# A minibinder for a Bacteroidales transcriptional repressor

The binder covers a surface near the N-terminus of a transcriptional repressor from a Bacteroidales bacterium. Arginine and lysine side chains cluster around a loop at one end, a hydrophobic patch fills the middle, and a tyrosine with neighbouring lysines marks the other end. The 68-residue binder lays two helices and their connecting loop across this surface.

Target sequence: MNIEDYRTKLREKGLKVTLQRLAVFEAVDVLHDHPTTEEVTHFIRKKYPDIATGTIYKTLETLVNHDILNRVKTDSGLMRYDAVKDIHHHIYCTHCDRIEDYYDSELTQMIYDYFEEKQIPGFEIDEIKLQITGKYTDNREAVKKR

Starting binder sequence: SLSRKERLKRLFEANRRAMMAVDEAIMASIVAETGGDPGAPQVHNDAEDELMVRMFAINNRLFELINQ

A model of the two together, with the target as the first chain:
């Protein structure tokens, strides 16, 4: 994405364009491998050392609450973030703590078709996201936590 | 005389400071508009939005030139 895309998304969600919102959105977008809070903070501080850590944390929360970012919790207990995109799922490796986007429209359609017939009593589904947990088997070198 | 890299660093710092000043004004208007609720719906000012976007883009470019 470019900076005009960040501006457009902020406006669509009813948020003014501020430095901290642009910086946090850019950090998550540019780092693209589901960065942790620490990775986001480090990235921002290279250009904007004056932005306080607490401000970065609050901005992450604001962008998640307004559906601009997603928060993903891993088995390691780290909070990771990605930008809201078209419907997709995640593959998570418990051995290397890697998260990979998984796009499967046939699977997505099957899941939504299932819940159109079998409704959860007293519950309205807004979205369904799968996390597929396992391990890589193709001799991919284990990548330490990001 | 200053090196090219040092001139670029000074431009980056000057733009960053100007951006912080604009941002402070925008944040003050959010507080005035929302009563201190940063998550409440906010009214855009096209001139402020465009100014912040342009300054942010300039800073990104200066940072690239300084660091290759």
């Amino acid at each position: 994405m470019n900076i005009e895309d960040y501006r457009t998304k902020l406006r669509e969600k009813g948020l003014k364009v501020t430095l901290q919102r642009l910086a946090v959105f850019e950090a998550v977008d540019v780092l693209h491998d589901h960065p942790t809070t620490e990775e986001v903070t480090h990235f921002i501080r290279k250009k904007y050392p004056d932005i306080a850590t607490g401000t970065i944390y609050k901005t992450l929360e604001t962008l998640v609450n307004h559906d601009i970012l997603n928060r993903v919790k891993t088995d390691s207990g780290l909070m990771r973030y990605d930008a809201v995109k078209d419907i997709h799922h995640h593959i998570y490796c418990t051995h290397c703590d890697r998260i990979e986007d998984y796009y499967d429209s046939e699977l997505t359609q099957m899941i939504y078709d299932y819940f159109e017939e079998k409704q959860i009593p007293g519950f309205e589904i807004d979205e369904i996201k799968l996390q597929i947990t396992g391990k890589y088997t193709d001799n991919r070198e284990a990548v330490k936590k990001r | 005389s200053l090196s090219r890299k040092e001139r670029l660093k000074r431009l980056f710092e000057a733009n960053r400071r100007a951006m912080m000043a604009v941002d402070e004004a925008i944040m003050a208007s959010i507080v005035a508009e929302t009563g201190g609720d940063p998550g409440a719906p906010q009214v855009h000012n096209d001139a402020e939005d465009e100014l912040m976007v342009r300054m942010f883009a300039i800073n990104n470019r200066l940072f690239e030139l300084i660091n290759q």

Every structure and binding outcome here is a computed prediction, with no experimental measurement behind it. Each variant is made from the working design, the best so far, and compared with it.

## The target's basic loop and the interface edges

The I30G, N59S, F63Y variant is predicted to bind about the same as the starting design, which stays the working design. In the binder's first helix, Gly30 gives up packing on target Lys16, and Ser29 and Glu33 also release that lysine. In the second helix, Ser59 hydrogen-bonds to target Tyr48, while Tyr63 keeps target Lys47 but loses Lys46. The gains may offset the losses.

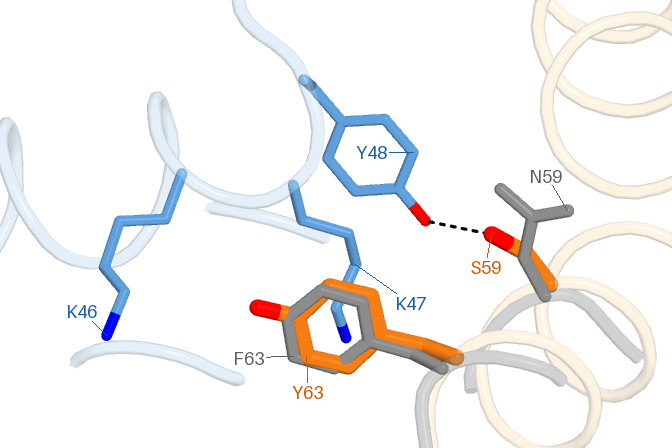
F63Y and N59S beside target Lys46, Lys47 and Tyr48, with old side chains gray, new ones orange and target residues blue. In every panel, a dashed line is a polar contact in that particular model; the text follows the consensus of the predictions, so the two can differ.

With Q42E and D46E, the binder is expected to bind the target better. Glu42, in the binder's loop, turns a hydrogen bond to target Arg21 into a salt bridge and still bonds to the Lys16 backbone. Binder Glu46 keeps the salt bridge to target Arg11 and adds packing against it. Better charge pairing is a plausible cause, though neither mutation is tested alone. Both enter the working design.

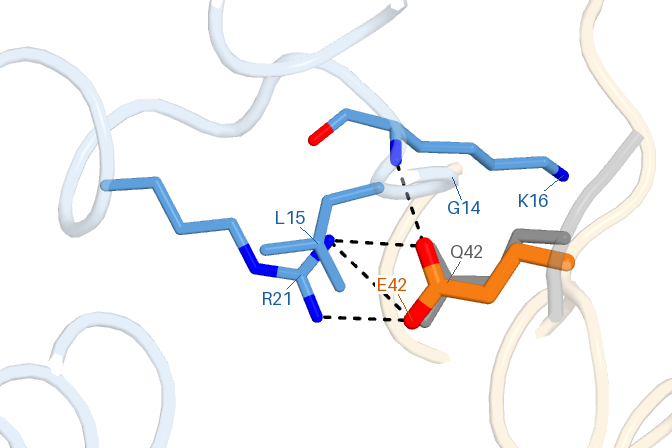
Q42E beside target Gly14, Leu15, Lys16 and Arg21.

Carrying E33F, E42Q and E46D, the binder is greatly impaired in predicted binding. Binder Gln42 lacks the salt bridge to target Arg21, Phe33 cannot replace the one to target Lys16, and Asp46 pairs with target Arg11 without packing on it. Removing negative charge beside this basic loop probably hurts, and the variant is dropped.

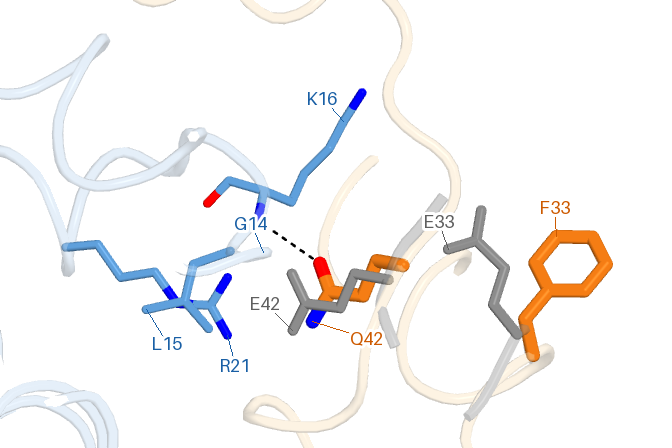
E42Q and E33F with target Gly14, Leu15, Lys16 and Arg21.

Modelling E42D, V43L and F63A suggests much poorer binding, so none is kept. Binder Asp42 still pairs with target Arg21, although its packing moves from Leu15 to Lys16, and binder Leu43 keeps a backbone hydrogen bond to that lysine. At the opposite edge, Ala63 loses nearly all of phenylalanine's contact with target Lys46 and Lys47. The shorter acid, the missing ring or both could be responsible.

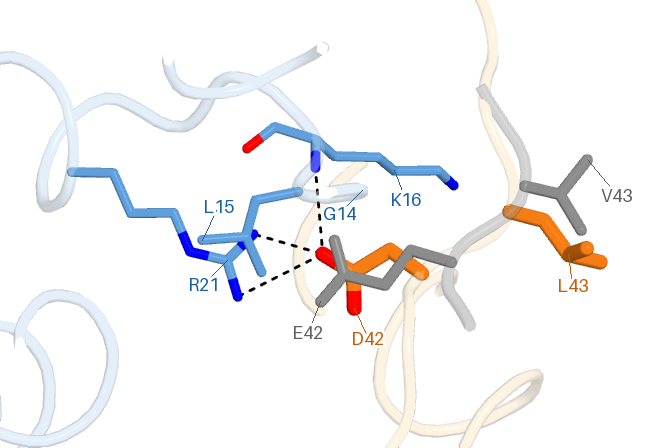
E42D and V43L near target Gly14, Leu15, Lys16 and Arg21.

For the M19K, E46K, E48A variant, predicted affinity falls sharply, and the working design stands. The binder cannot be placed reliably, so only the old contacts offer clues. Binder Met19 lies against target Leu19 and Tyr48, where a charge would probably be costly to bury. A lysine replacing binder Glu46 would face the like charge of target Arg11.

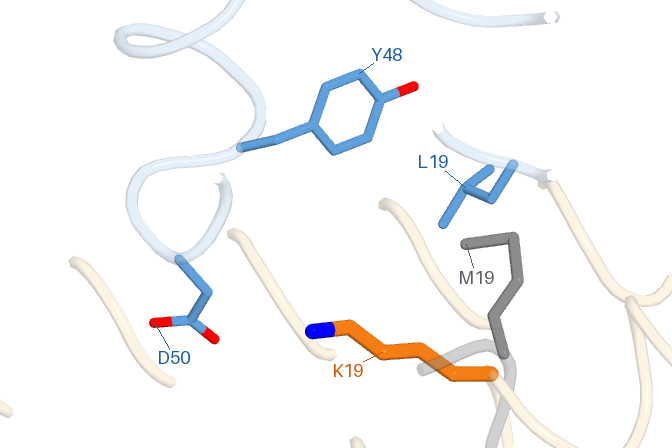
M19K with target Leu19, Tyr48 and Asp50.

Set against the working design, the D49W, A57N variant is computed to bind about the same and is not adopted. Binder Trp49 trades a hydrogen bond to the target's Val17 backbone for broader packing across Ile3, Arg7, Val17 and Leu22. Binder Asn57 makes no lasting contact. Meanwhile, binder Glu46, Val53 and Phe56 each lose some packing, so the large ring may mostly redistribute contact.

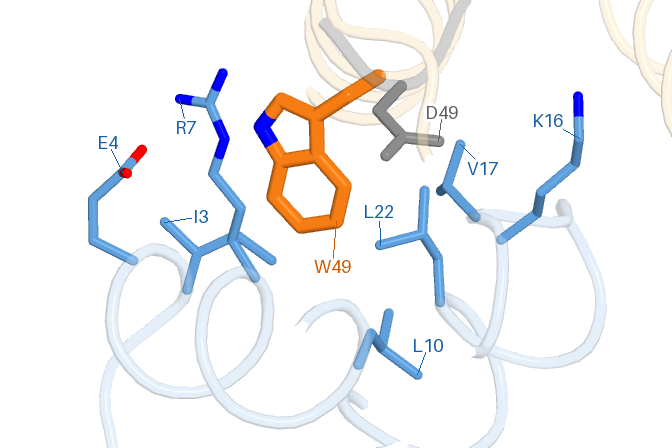
D49W among target Ile3, Arg7, Val17 and Leu22.

With E42Y and E46L, the binder is predicted to bind the target far worse. Binder Tyr42 rests on target Lys16 and Leu46 on target Arg11, but neither can form the salt bridge its glutamate makes. Binder Ser29 and Glu33 also let go of target Lys16. Packing seems a poor substitute for charge pairing here, and both glutamates stay.

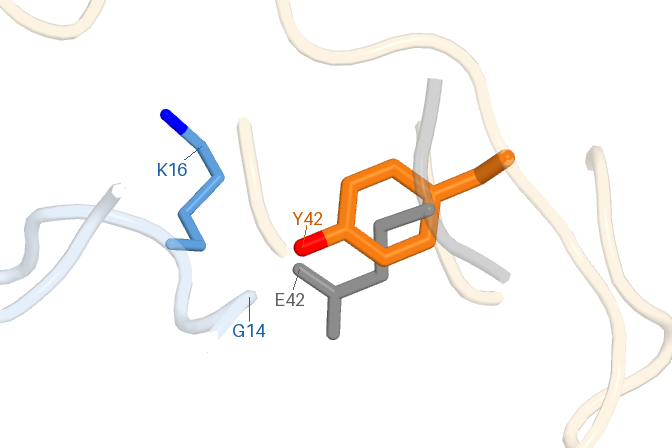
E42Y near target Gly14 and Lys16, with the old binder overlaid on the new pose.

Carrying N60Q, F63W and Q68A, the binder is essentially unchanged in modelled binding. Binder Gln60 keeps a hydrogen bond to target Glu26 and packs against it, but loses the bond to Lys47. Trp63 covers target Lys46 and Lys47 as phenylalanine does, and the binder's terminal residue 68 has no stable contact in either form. These replacements appear to do similar jobs, and none is carried forward.

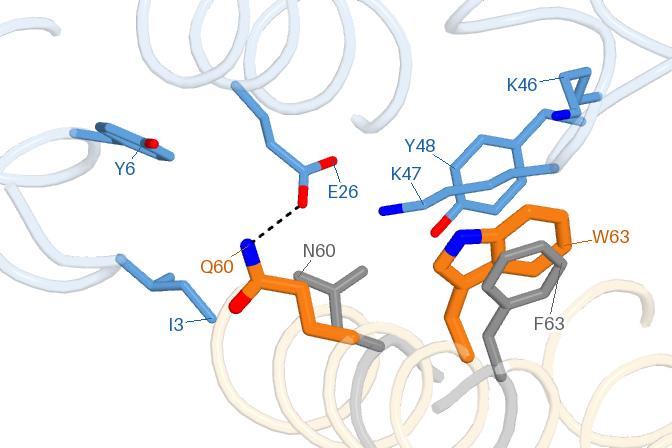
N60Q and F63W beside target Glu26, Lys46, Lys47 and Tyr48.

## Target Leu19 and its surroundings

Modelling M19I, D23N and N59Q suggests better binding. Binder Asn23 keeps its packing on target Leu19 and its bond to that residue's backbone, and adds a hydrogen bond to target Gln20. Binder Ile19 preserves contact with target Leu19 and Tyr48, while Gln59 packs on that tyrosine instead of hydrogen-bonding to it. A neutral amide, able to donate and accept hydrogen bonds, may suit the edge of a hydrophobic patch better than aspartate, but its share of the gain is unknown. All three mutations join the working design.

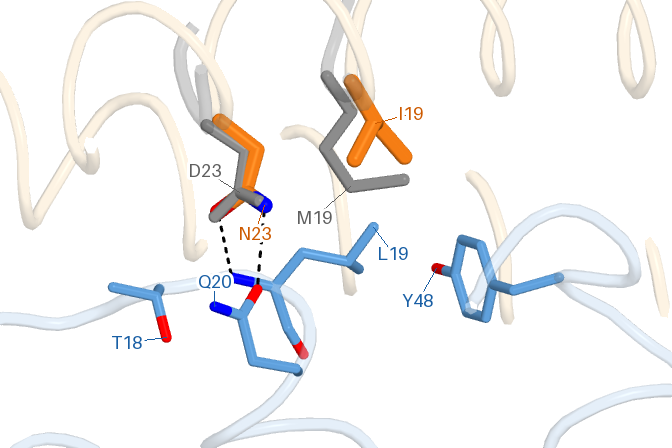
D23N and M19I with target Thr18, Leu19, Gln20 and Tyr48.

For the I26V, D49S, A57I variant, computed affinity stays roughly level, leaving the working design as it is. Binder Ser49 loses the salt bridge that Asp49 now makes with target Arg11, but contacts Arg7 and Val17. Binder Val26 and Ile57 settle against target Lys16 and Ile3, respectively. The acid at binder position 49 may be dispensable because Glu46 already pairs with the same arginine.

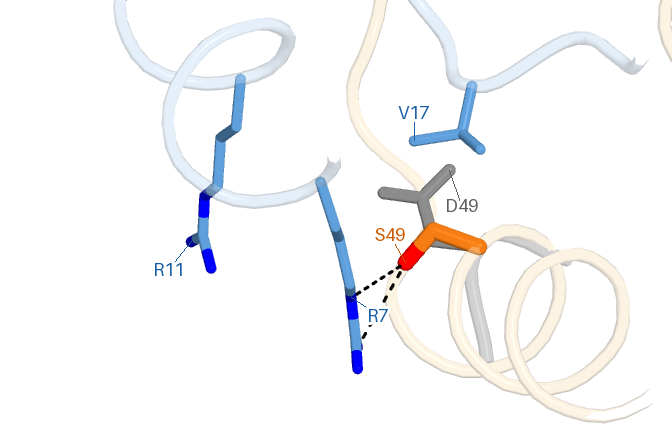
D49S beside target Arg7, Arg11 and Val17.

The I19L, S29Y, E46D variant is predicted to bind about as tightly as the working design and is set aside. Binder Leu19 covers target Leu19 and Tyr48 as isoleucine does, while Tyr29 loses serine's hydrogen bond to target Lys16. Binder Asp46 holds target Arg11 but no longer reaches Arg7. Charge appears to matter more than length at binder position 46.

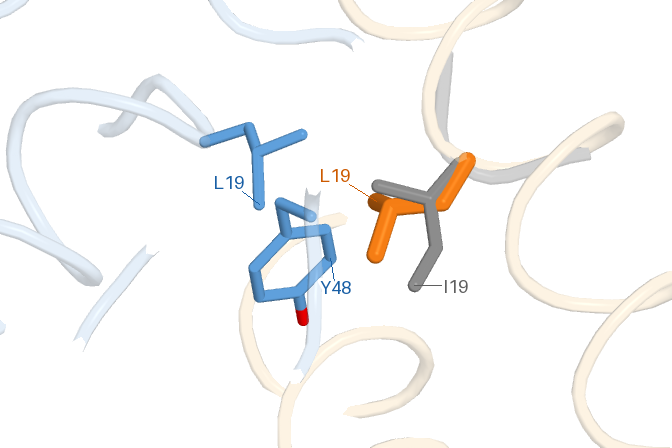
I19L against target Leu19 and Tyr48.

With E33S, Q59T and F63W, the binder is expected to bind about the same, and the mutations are not retained. Binder Ser33 loses the salt bridge to target Lys16, while Thr59 still lies against target Tyr48 and Trp63 against target Lys46 and Lys47. The bridge from binder Glu33 therefore looks nonessential, although new packing by binder Met20 and Met52 could mask a cost.

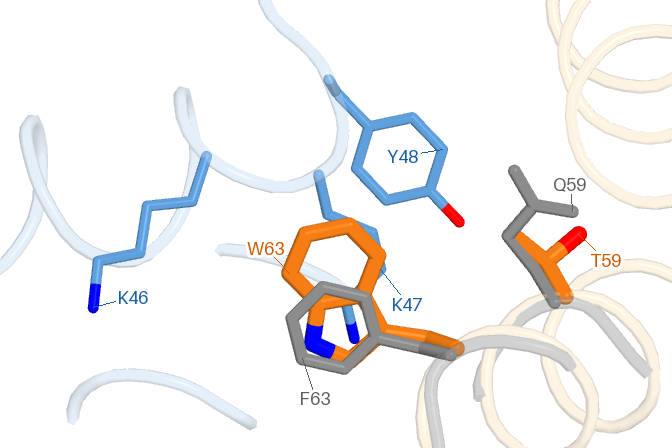
F63W and Q59T near target Lys46, Lys47 and Tyr48.

## Around the target's arginines

Carrying I26K and E46R, the binder is severely impaired in predicted binding, and the variant is discarded. No trustworthy bound arrangement emerges. In the working design, binder Glu46 pairs with target Arg7 and Arg11, and Ile26 grazes target Lys16, Val17 and Thr18. Both mutations add positive charge near basic residues, so repulsion is a reasonable inference, as in the variant containing E46K.

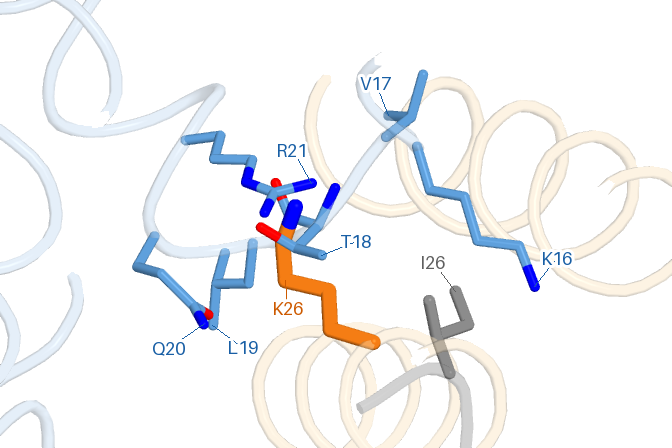
I26K beside target Lys16 through Arg21, with the variant overlaid on the earlier design's pose.

Modelling E42Y and V43W suggests poorer binding, and neither is kept. Binder Tyr42 leans on target Lys16 but loses the bond to its backbone and the salt bridge to Arg21. Binder Trp43 finds no steady partner, and Ser29 and Glu33 again release target Lys16. Both variants containing E42Y fare worse, which supports a role for the glutamate without isolating it.

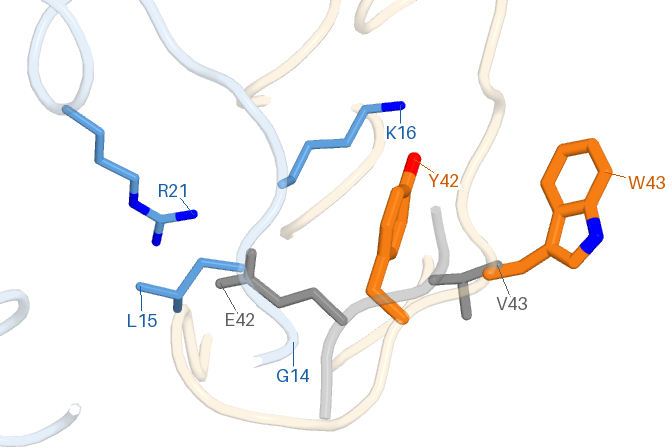
E42Y and V43W with target Gly14, Leu15, Lys16 and Arg21.

## The hydrophobic centre and its flanks

For the F12Q, N23L variant, expected affinity falls steeply, and the working design is retained. The binder shifts, taking Gln12 to target Ser76 and Gly77 and Leu23 to target Glu61. Binder Phe12's packing on target Lys47 is gone, as are Asn23's hydrogen bonds to target Leu19 and Gln20. Either loss might unseat the first helix, and the new contacts probably just reflect its displacement.

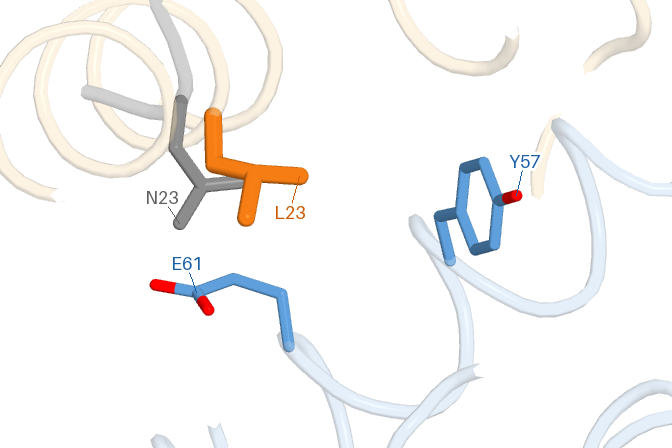
N23L near target Tyr57 and Glu61, with the old binder overlaid on the new pose.

Compared with the working design, the F56L, A57K, F63Y variant is predicted to bind more weakly and is dropped. Binder Leu56 still meets target Ile3, Leu19, Leu22 and Tyr48, but misses Ala23 and Glu26. Binder Tyr63 loses regular contact, and the first helix loses packing on target Lys47 and Tyr48. A new salt bridge from binder Lys57 to target Glu4 apparently cannot make up for the looser fit.

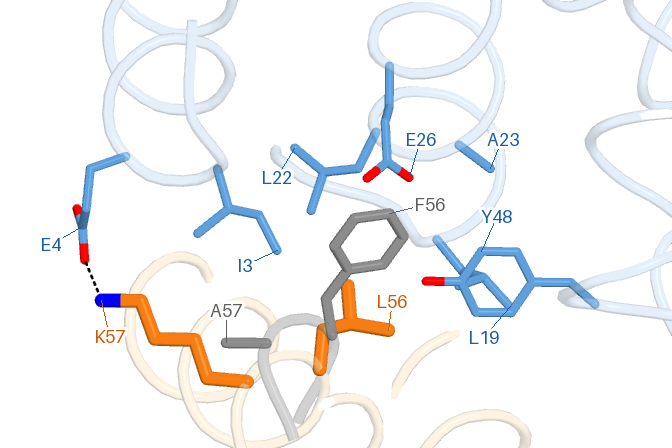
F56L and A57K among target Ile3, Glu4, Leu19, Leu22, Ala23, Glu26 and Tyr48.

With H44L, E50R and N60D, the binder is computed to bind the target far worse, so none is adopted. Its placement is too uncertain for new contacts to explain the result. Judging from the old ones, binder Arg50 would sit near target Arg7, and Asp60 would face target Glu26, a hydrogen-bond partner of Asn60. Both pairs could repel, and replacing binder His44 may also disturb packing on target Arg11.

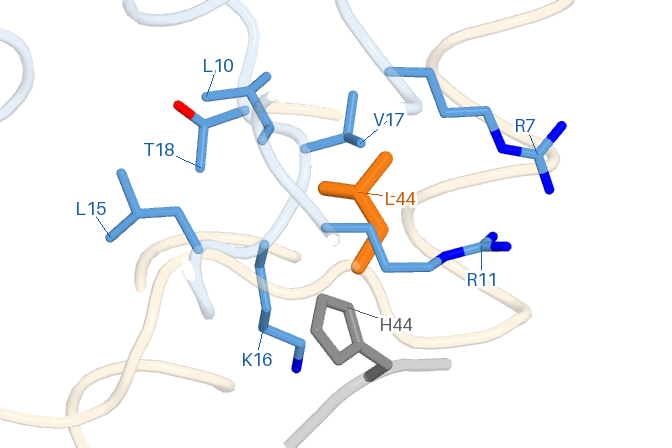
H44L near target Arg7, Arg11, Leu15 and Lys16, with the variant overlaid on the earlier design's pose.

## The whole interface

The best design overall carries M19I, D23N, Q42E, D46E and N59Q. It is predicted to bind far better than the starting design, and its interface is modelled with confidence.

Final binder sequence: SLSRKERLKRLFEANRRAIMAVNEAIMASIVAETGGDPGAPEVHNEAEDELMVRMFAIQNRLFELINQ

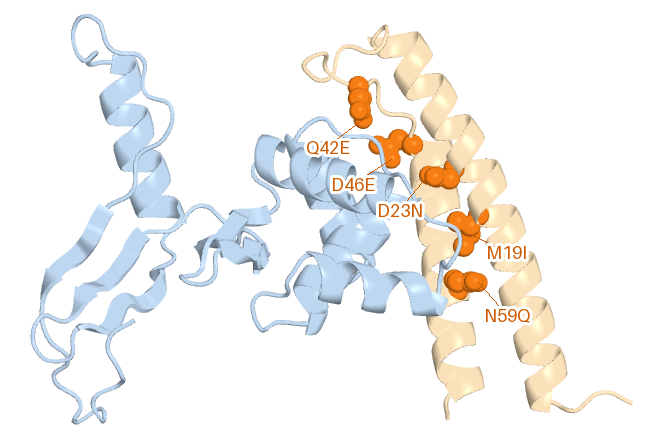
The final complex, with the target pale blue, the binder pale orange and side chains that differ from the start as orange spheres.

The predictions favor acidic binder residues facing the target's basic patch: glutamate at 42 for target Arg21 and the Lys16 backbone, and glutamate or aspartate at 46 for target Arg11. In the centre, they favor binder Phe56 and an aliphatic residue at 19 against target Leu19 and Tyr48, with binder Asn23 supplying hydrogen bonds alongside. At the far edge, they favor an amide at binder position 60 for target Glu26, phenylalanine or tryptophan at 63 along target Lys46 and Lys47, and keeping binder Phe12.

Binder positions 29, 33, 49 and 59 appear more accommodating. Since every variant combines mutations, these preferences remain inferences. The predictions argue against positive charge facing the target's arginines, a charge in the hydrophobic centre, smaller side chains at binder positions 56 and 63, and trading the polar contacts at 23, 42 and 46 for packing alone.